# Editing a minibinder against a DUF6314 domain protein

An arginine projects from a strand of the target, a DUF6314 domain-containing protein from Oceanospirillales, into a site rich in aromatic side chains. The starting 88-residue minibinder pairs its fourth strand with that strand and lays its second helix and the following loop alongside. All structures and binding outcomes here are computed, and none is measured.

Target sequence: MYAMKASAVSLYFLGDWKANRVISGFGEITGQATFQVNDQHDDYLDFQEAMVLPSAQNKEQKPNAFRTYEYRMTSEGFDIYFSDGATKGDLFLSFAFTQASILTSHHLCIKDHYDATFAFLSDDEFELSFSVVGPKKDYSIRTRFTRI

Starting binder: MEISINITGDSEELKEIFEDAAERLKERGFASSPLALAIHKILKFPEIEIRIKVKLDEEKGTADLKISGSGSVAYVTVSIEELLEIFS

This is the structural model for those sequences.
């Protein structure tokens, strides 16, 4: 996948995705994610994921962990905003399109550093990864999204 | 009956609170508590606030938990015995 254009990225994201997440030291969890056009802003996409956390009480393996973000398209790339909780409306990550298919961003949550990479792997696959380093954190999260 | 709990802090404070809870559960024989697991997974992301809503089912002896952070939520069910050890 070569450089992604801002005018094409909304169409690329829209729809349903299978999610495979690997968290260093824990293993792999799976689920689904969706991007939907925001009701109030045509340039915004609502991102929602539904993951299955292991639990003795989750015998049916139903999704039991959910996360949302708001993706905002910009002239140079896209920004990811927190969409719930105490940080709602705050910028999480900002990505600018380049000649390379891999984009990077950084977020500081108090003392924890989140270094993120975003890779468009094909027409039907992308990956978002974090390297997280802080006083009590040192791990990585990699989520591979595959178009359903 | 529904109980709401809000816990605010940086990731170090939140982690210490829930590690202390997990240690108490381990001492009482609940080493793999679904609550501790769900919170630990949520805390891998940038959280400064955790909200917990508890709905009790006394006939089943269980509690349904809604655990929310910044843009995240997890739903788990635990035994009331397990839940009481967290708050003892």
């Amino acid at each position: 996948m070569y450089a992604m254009k801002a005018s094409a990225v909304s169409l690329y994201f829209l729809g349903d995705w299978k999610a495979n997440r690997v968290i260093s030291g824990f293993g792999e969890i799976t689920g689904q994610a969706t991007f939907q056009v925001n009701d109030q802003h045509d340039d915004y996409l609502d991102f929602q994921e539904a993951m299955v956390l292991p639990s003795a009480q989750n015998k049916e393996q139903k999704p039991n962990a959910f996360r949302t973000y708001e993706y905002r398209m910009t002239s140079e790339g896209f920004d990811i905003y927190f969409s719930d909780g105490a940080t709602k409306g705050d910028l999480f990550l900002s990505f600018a399109f380049t000649q390379a298919s891999i984009l990077t961003s950084h977020h500081l949550c108090i003392k924890d550093h989140y270094d993120a990479t975003f890779a468009f792997l094909s027409d039907d696959e992308f990956e978002l990864s974090f390297s997280v380093v802080g006083p009590k954190k040192d791990y990585s999260i990699r989520t591979r999204f595959t178009r359903i | 009956m529904e109980i709401s709990i809000n816990i605010t802090g940086d990731s170090e404070e939140l982690k210490e609170i829930f590690e202390d809870a997990a240690e108490r559960l381990k001492e009482r024989g609940f080493a793999s508590s679904p609550l501790a697991l769900a919170i630990h997974k949520i805390l891998k992301f940038p959280e400064i606030e955790i909200r917990i809503k508890v709905k009790l089912d006394e006939e089943k002896g269980t509690a349904d938990l809604k655990i929310s952070g910044s843009g995240s939520v997890a739903y788990v069910t635990v035994s009331i015995e397990e839940l009481l050890e967290i708050f003892s």

Each trial edits the template, the best binder so far, and is compared with it.

## Trial 1: asparagine in place of Tyr75

Predicted affinity falls with asparagine, so the template stays. In strand 4, Tyr75 makes a backbone hydrogen bond with target Asn64 and rests against target Phe66. The variant cannot be placed reliably, but a small polar amide plausibly covers Phe66 less well than a ring.

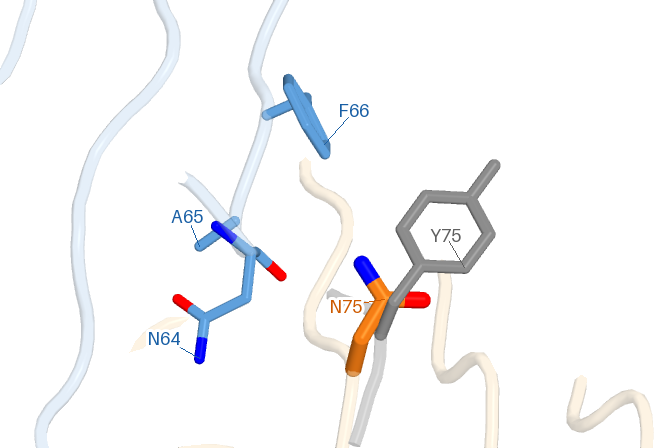
Asparagine (orange) in place of Tyr75 (gray), overlaid on the earlier pose, with target Asn64, Ala65 and Phe66 in blue. Here and below, any dashes link polar atoms that lie close in one sampled model; some don't hold up in repeat predictions, and the text doesn't count them.

## Trial 2: methionine in place of Pro46, asparagine in place of Arg51

The pair reduces predicted binding and is dropped. Loop residue Pro46 nestles among target Phe82, Phe92, His107, Cys109 and Tyr114, while Arg51 in strand 2 only grazes target Gly85. Losing proline's compact fit is the likelier cause, though the edits are not separated and the variant's pose is uncertain.

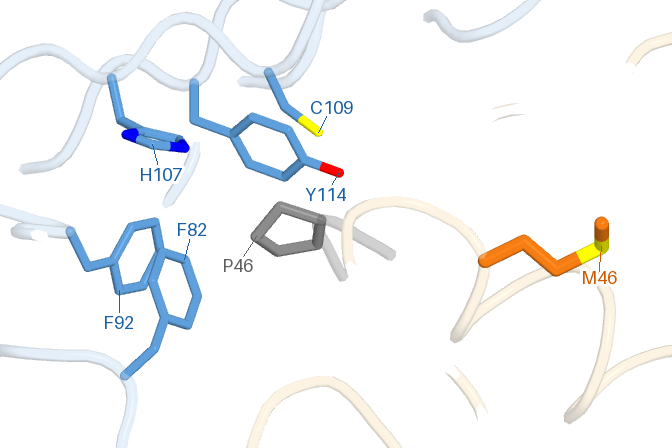
Methionine in place of Pro46, overlaid on the earlier pose, among target Phe82, Phe92, His107, Cys109 and Tyr114.

## Trial 3: lysine in place of His40

With lysine, predicted affinity falls, and histidine stays. His40, in helix 2, lies against target Phe26. No dependable pose emerges for the variant; a flexible, charged chain may suit this nonpolar neighbor poorly.

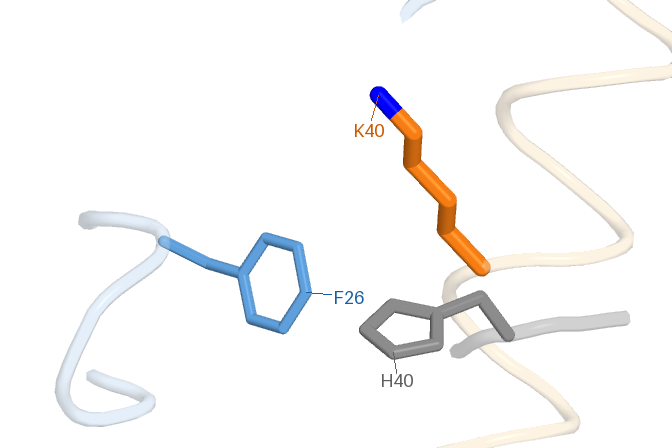
Lysine in place of His40, overlaid on the earlier pose, beside target Phe26.

## Trial 4: proline in place of Ile48

Proline reduces predicted binding and is not kept. Ile48, in the loop after helix 2, contacts target Ala86, Thr87 and Ile110. Proline has less reach and restricts the backbone. Either could matter, but the variant's placement is too uncertain to tell.

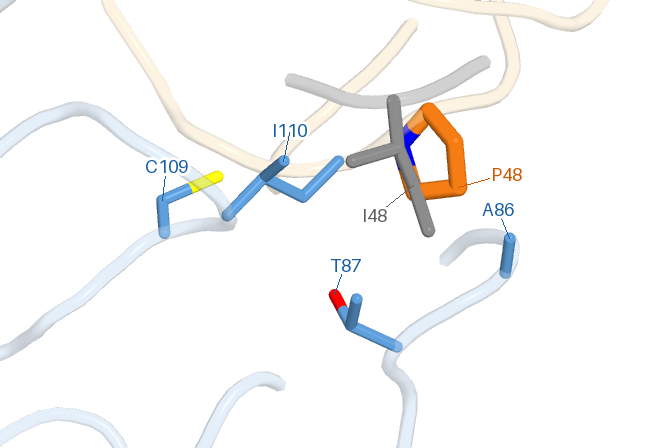
Proline in place of Ile48, overlaid on the earlier pose, near target Ala86, Thr87 and Ile110.

## Trial 5: glutamine in place of Arg51, glutamate in place of Val73

Predicted affinity falls, and neither edit stays. Arg51 is marginal to the interface, whereas Val73 in strand 4 meets target Phe66 through both backbone pairing and packing. A carboxylate against that ring is probably unfavorable, although two edits and no reliable pose leave the cause open.

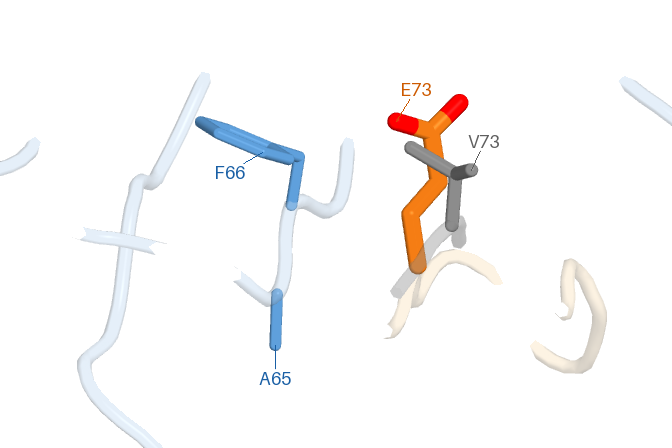
Glutamate in place of Val73, overlaid on the earlier pose, beside target Ala65 and Phe66.

## Trial 6: phenylalanine in place of Lys41

Predicted affinity rises sharply with phenylalanine, and this variant becomes the template. From helix 2, Lys41 touches only target Leu53. The ring keeps that contact and adds target Met51, Ala65 and Arg67, while its backbone hydrogen-bonds to Arg67. It appears to fill a largely nonpolar patch that lysine leaves underused, outweighing a lost contact between binder Thr77 and target Gln57.

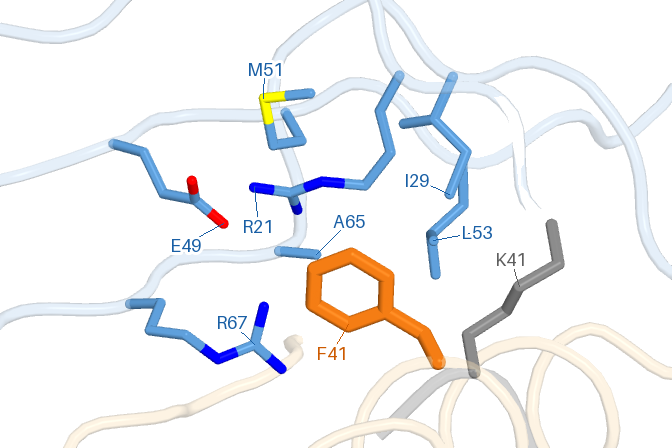
Phenylalanine in place of Lys41, with target residues including Met51, Leu53, Ala65 and Arg67.

## Trial 7: isoleucine in place of Leu37, lysine in place of Glu49

Predicted binding is essentially unchanged, so the template stands. In helix 2, isoleucine keeps leucine's contact with target Phe26 and trades target Ser55 for Pro54. Lys49 gives up the glutamate's loop contact with target Ala86, and binder Ser11 loses its hydrogen bond to target Asp112. These losses seem either minor or offset.

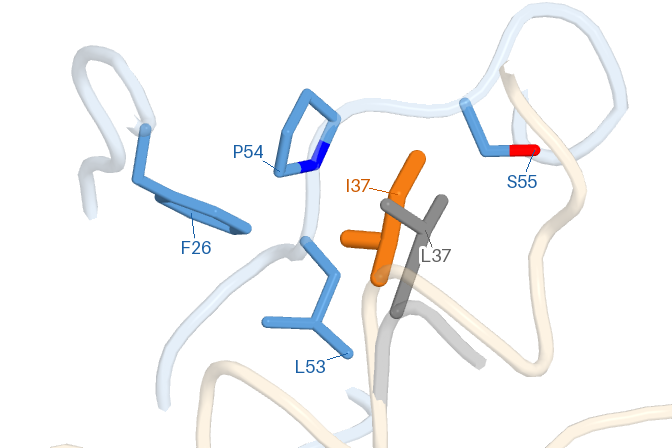
Isoleucine in place of Leu37, near target Phe26, Leu53, Pro54 and Ser55.

## Trial 8: glutamate in place of Ser72

Glutamate greatly reduces predicted binding and is discarded. Ser72 sits in strand 4 against target Arg67, so a salt bridge might seem within reach, yet the variant has no trustworthy pose. One reading is that the longer side chain crowds the paired strands despite its complementary charge.

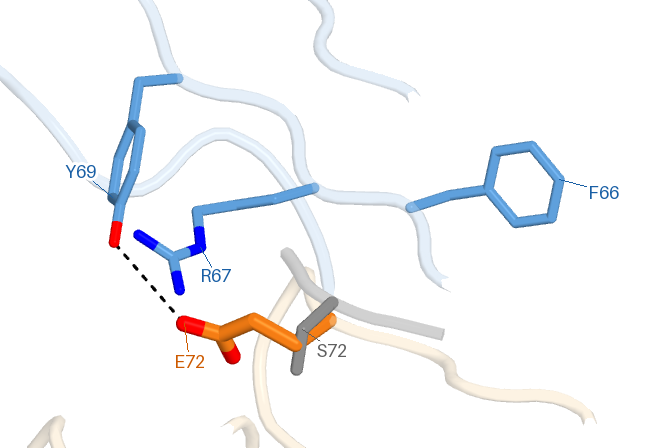
Glutamate in place of Ser72, with target Phe66, Arg67 and Tyr69.

## Trial 9: lysine in place of Arg28, serine in place of Lys44

Together these improve predicted binding, and both carry forward. Position 28, in helix 1, has no stable target contact with either residue. At the end of helix 2, Ser44 retains lysine's backbone hydrogen bonds to target Tyr114 and Tyr139 and its packing against Tyr139, but leaves target Ile23. Removing a long cation from hydrophobic surroundings may help, though neither edit is tested alone.

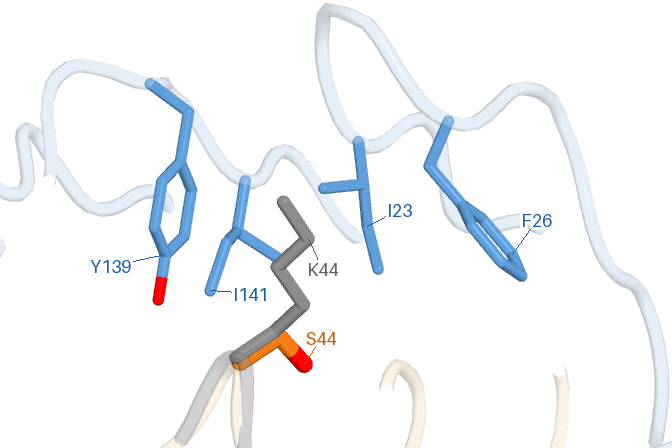
Serine in place of Lys44, near target Ile23, Phe26, Tyr139 and Ile141.

## Trial 10: proline in place of Ile48

On the newer template, predicted affinity again falls with proline, and isoleucine stays. This time the contacts can be compared: Ile48 reaches target Ala86, Thr87 and Ile110, and Pro48 holds none of them consistently. Lost packing would account for both proline results.

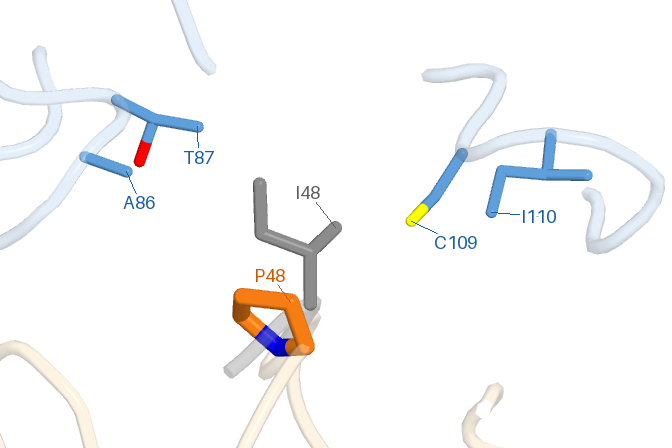
Proline in place of Ile48, with target Ala86, Thr87, Cys109 and Ile110.

## Trial 11: tyrosine in place of Glu16 and of Gly69

Predicted affinity falls steeply, and both tyrosines are dropped. In helix 1, Glu16's salt bridge to target Lys136 becomes a hydrogen bond, with packing retained. In strand 3, where glycine has no lasting contact, the new ring meets target Arg67. Binder Phe41 loses target Phe66, although binder Leu43 gains a backbone hydrogen bond to target Tyr139 and binder Ser44 touches target Ile23. Crowding near Arg67 or the lost charge pair could be responsible.

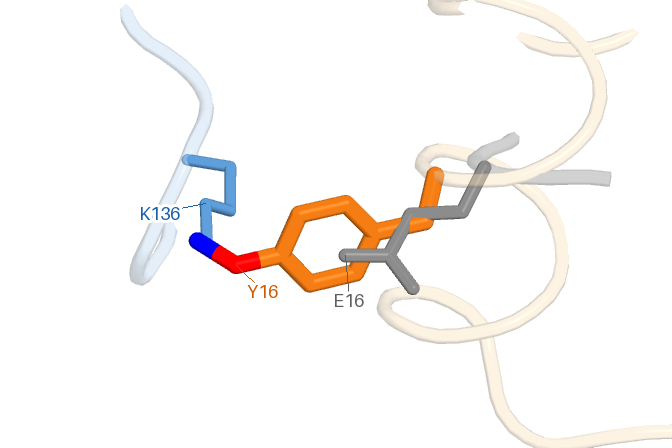
Tyrosine in place of Glu16, beside target Lys136.

## Trial 12: tyrosine in place of Glu12

Tyrosine leaves predicted binding about level and is not adopted. Glu12, in helix 1, skims target Lys111, Pro135 and Lys136, while the ring settles against Pro135. Firmer packing at this rim apparently adds little.

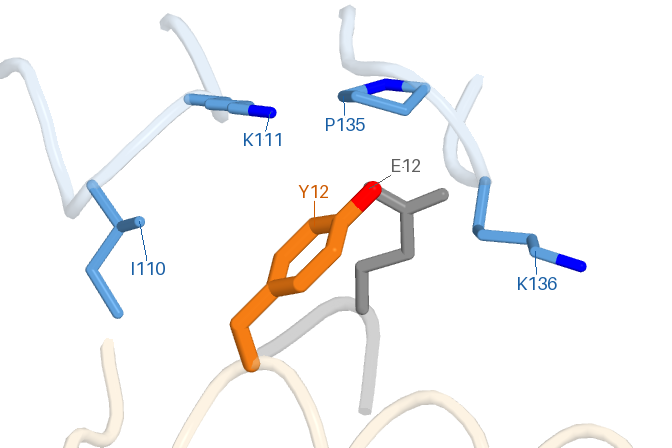
Tyrosine in place of Glu12, near target Ile110, Lys111, Pro135 and Lys136.

## Trial 13: lysine in place of Phe30

Predicted affinity rises, and lysine enters the template. Neither residue engages the target steadily from this loop between helices 1 and 2. Elsewhere, binder Leu37 gains target Leu53, and binder Glu16 stops packing against target Lys136. These shifts do not clearly explain the gain, which may be indirect.

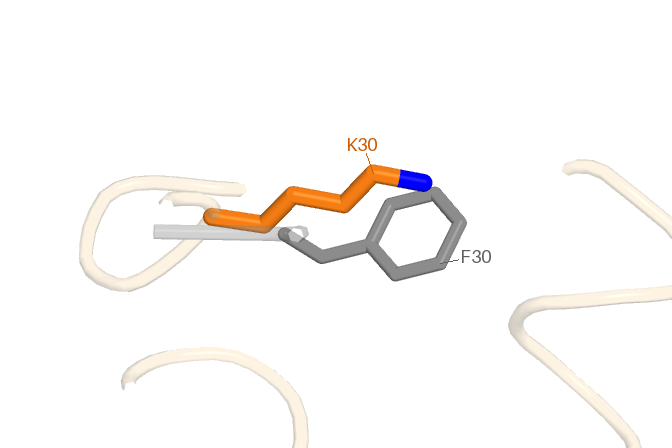
Lysine in place of Phe30, with the old binder overlaid on the new pose and no target residue close enough to draw.

## Trial 14: aspartate in place of Glu49, serine in place of Asp64

The pair makes no appreciable difference to predicted binding, and the template remains. Glu49 rests on target Ala86, whereas the shorter aspartate only brushes target Gly85 and Ala86. Position 64, in strand 3, has no persistent contact either way. As in trial 7, the contact at position 49 looks dispensable.

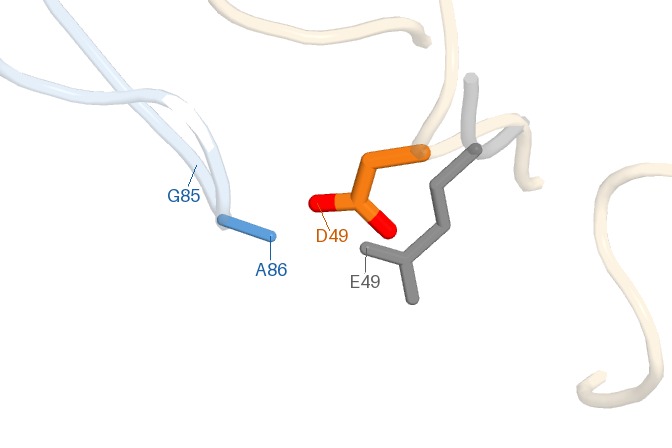
Aspartate in place of Glu49, beside target Gly85 and Ala86.

## Trial 15: valine in place of His40, asparagine in place of Phe45

Predicted binding is improved, and both edits join the template. Val40 keeps histidine's contact with target Phe26 and adds target Ile23 and Tyr139, consistent with a nonpolar preference where lysine fares poorly. In the loop, Asn45 gives up the ring's contacts with target Arg21, Phe130 and Ile141 but gains a hydrogen bond to target Tyr69. Its packing against target Arg67 and backbone bond to target Tyr114 persist.

Binder Glu19 now meets target Lys136 and Lys137, while nearing the like charge of target Asp112. Binder Leu37 and Phe41 leave target Leu53, and binder Ser44 loses its backbone bond to target Tyr139. Neither edit can take sole credit for the net gain.

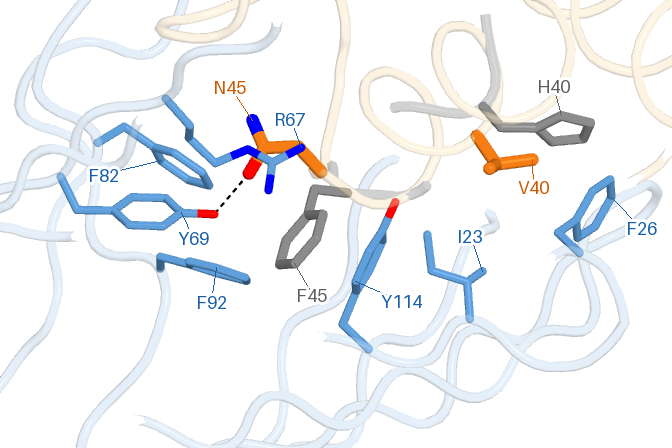
Valine in place of His40 and asparagine in place of Phe45, with target residues including Ile23, Phe26, Arg67, Tyr69 and Tyr114.

## Trial 16: tyrosine in place of Glu16, phenylalanine in place of Val73

Predicted affinity holds roughly steady, so neither edit is kept. Glu16 by now only grazes target Lys136, while tyrosine lies against it and target Pro135. Phe73 preserves valine's backbone pairing and packing with target Phe66. Binder Asp20 gains packing against target Lys136, and binder Tyr75 loses packing against target Asn64. Tolerance of Tyr16 here points toward the edit at binder position 69 in trial 11, although the template and accompanying edit differ.

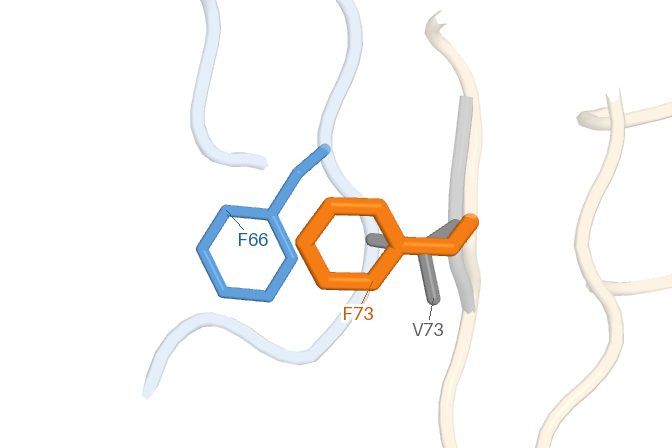
Phenylalanine in place of Val73, beside target Phe66.

## The final design and what the target favors

The best design comes from trial 15. It carries Lys28, Lys30, Val40, Phe41, Ser44 and Asn45, with a confidently modelled interface and predicted binding far better than at the start.

Final binder: MEISINITGDSEELKEIFEDAAERLKEKGKASSPLALAIVFILSNPEIEIRIKVKLDEEKGTADLKISGSGSVAYVTVSIEELLEIFS

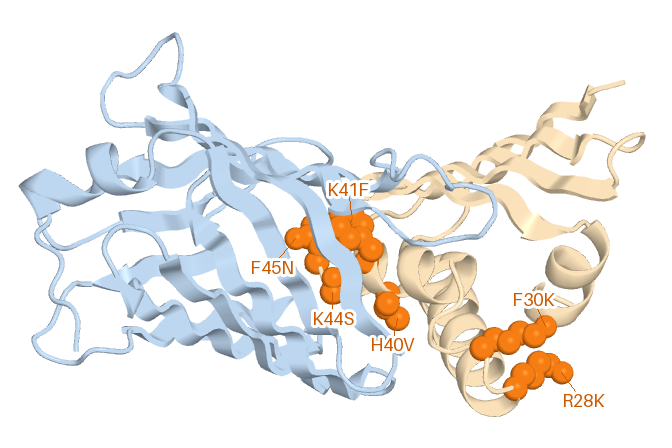
The final complex, with the target pale blue, the binder pale orange and side chains that differ from the start as orange spheres.

The predictions favor nonpolar side chains on helix 2. The clearest case is binder Phe41 against target Met51, Ala65 and Arg67, accompanied by aliphatic residues at binder positions 37 and 40 near target Phe26. Small polar residues at binder positions 44 and 45 are also favored, each as part of a paired edit. In the loop, the modelled interface relies on binder Pro46 in the target's aromatic pocket and on binder Ile48 beside target Ala86 and Thr87.

Along strand 4, the predictions favor intact backbone pairing, a small serine at 72, a hydrophobic residue at 73 and tyrosine at 75 over target Phe66. They disfavor lysine at binder position 40, proline at 48, glutamate at 72 and asparagine at 75. Less certainly, they also disfavor methionine at 46, tyrosine at 69 and glutamate at 73.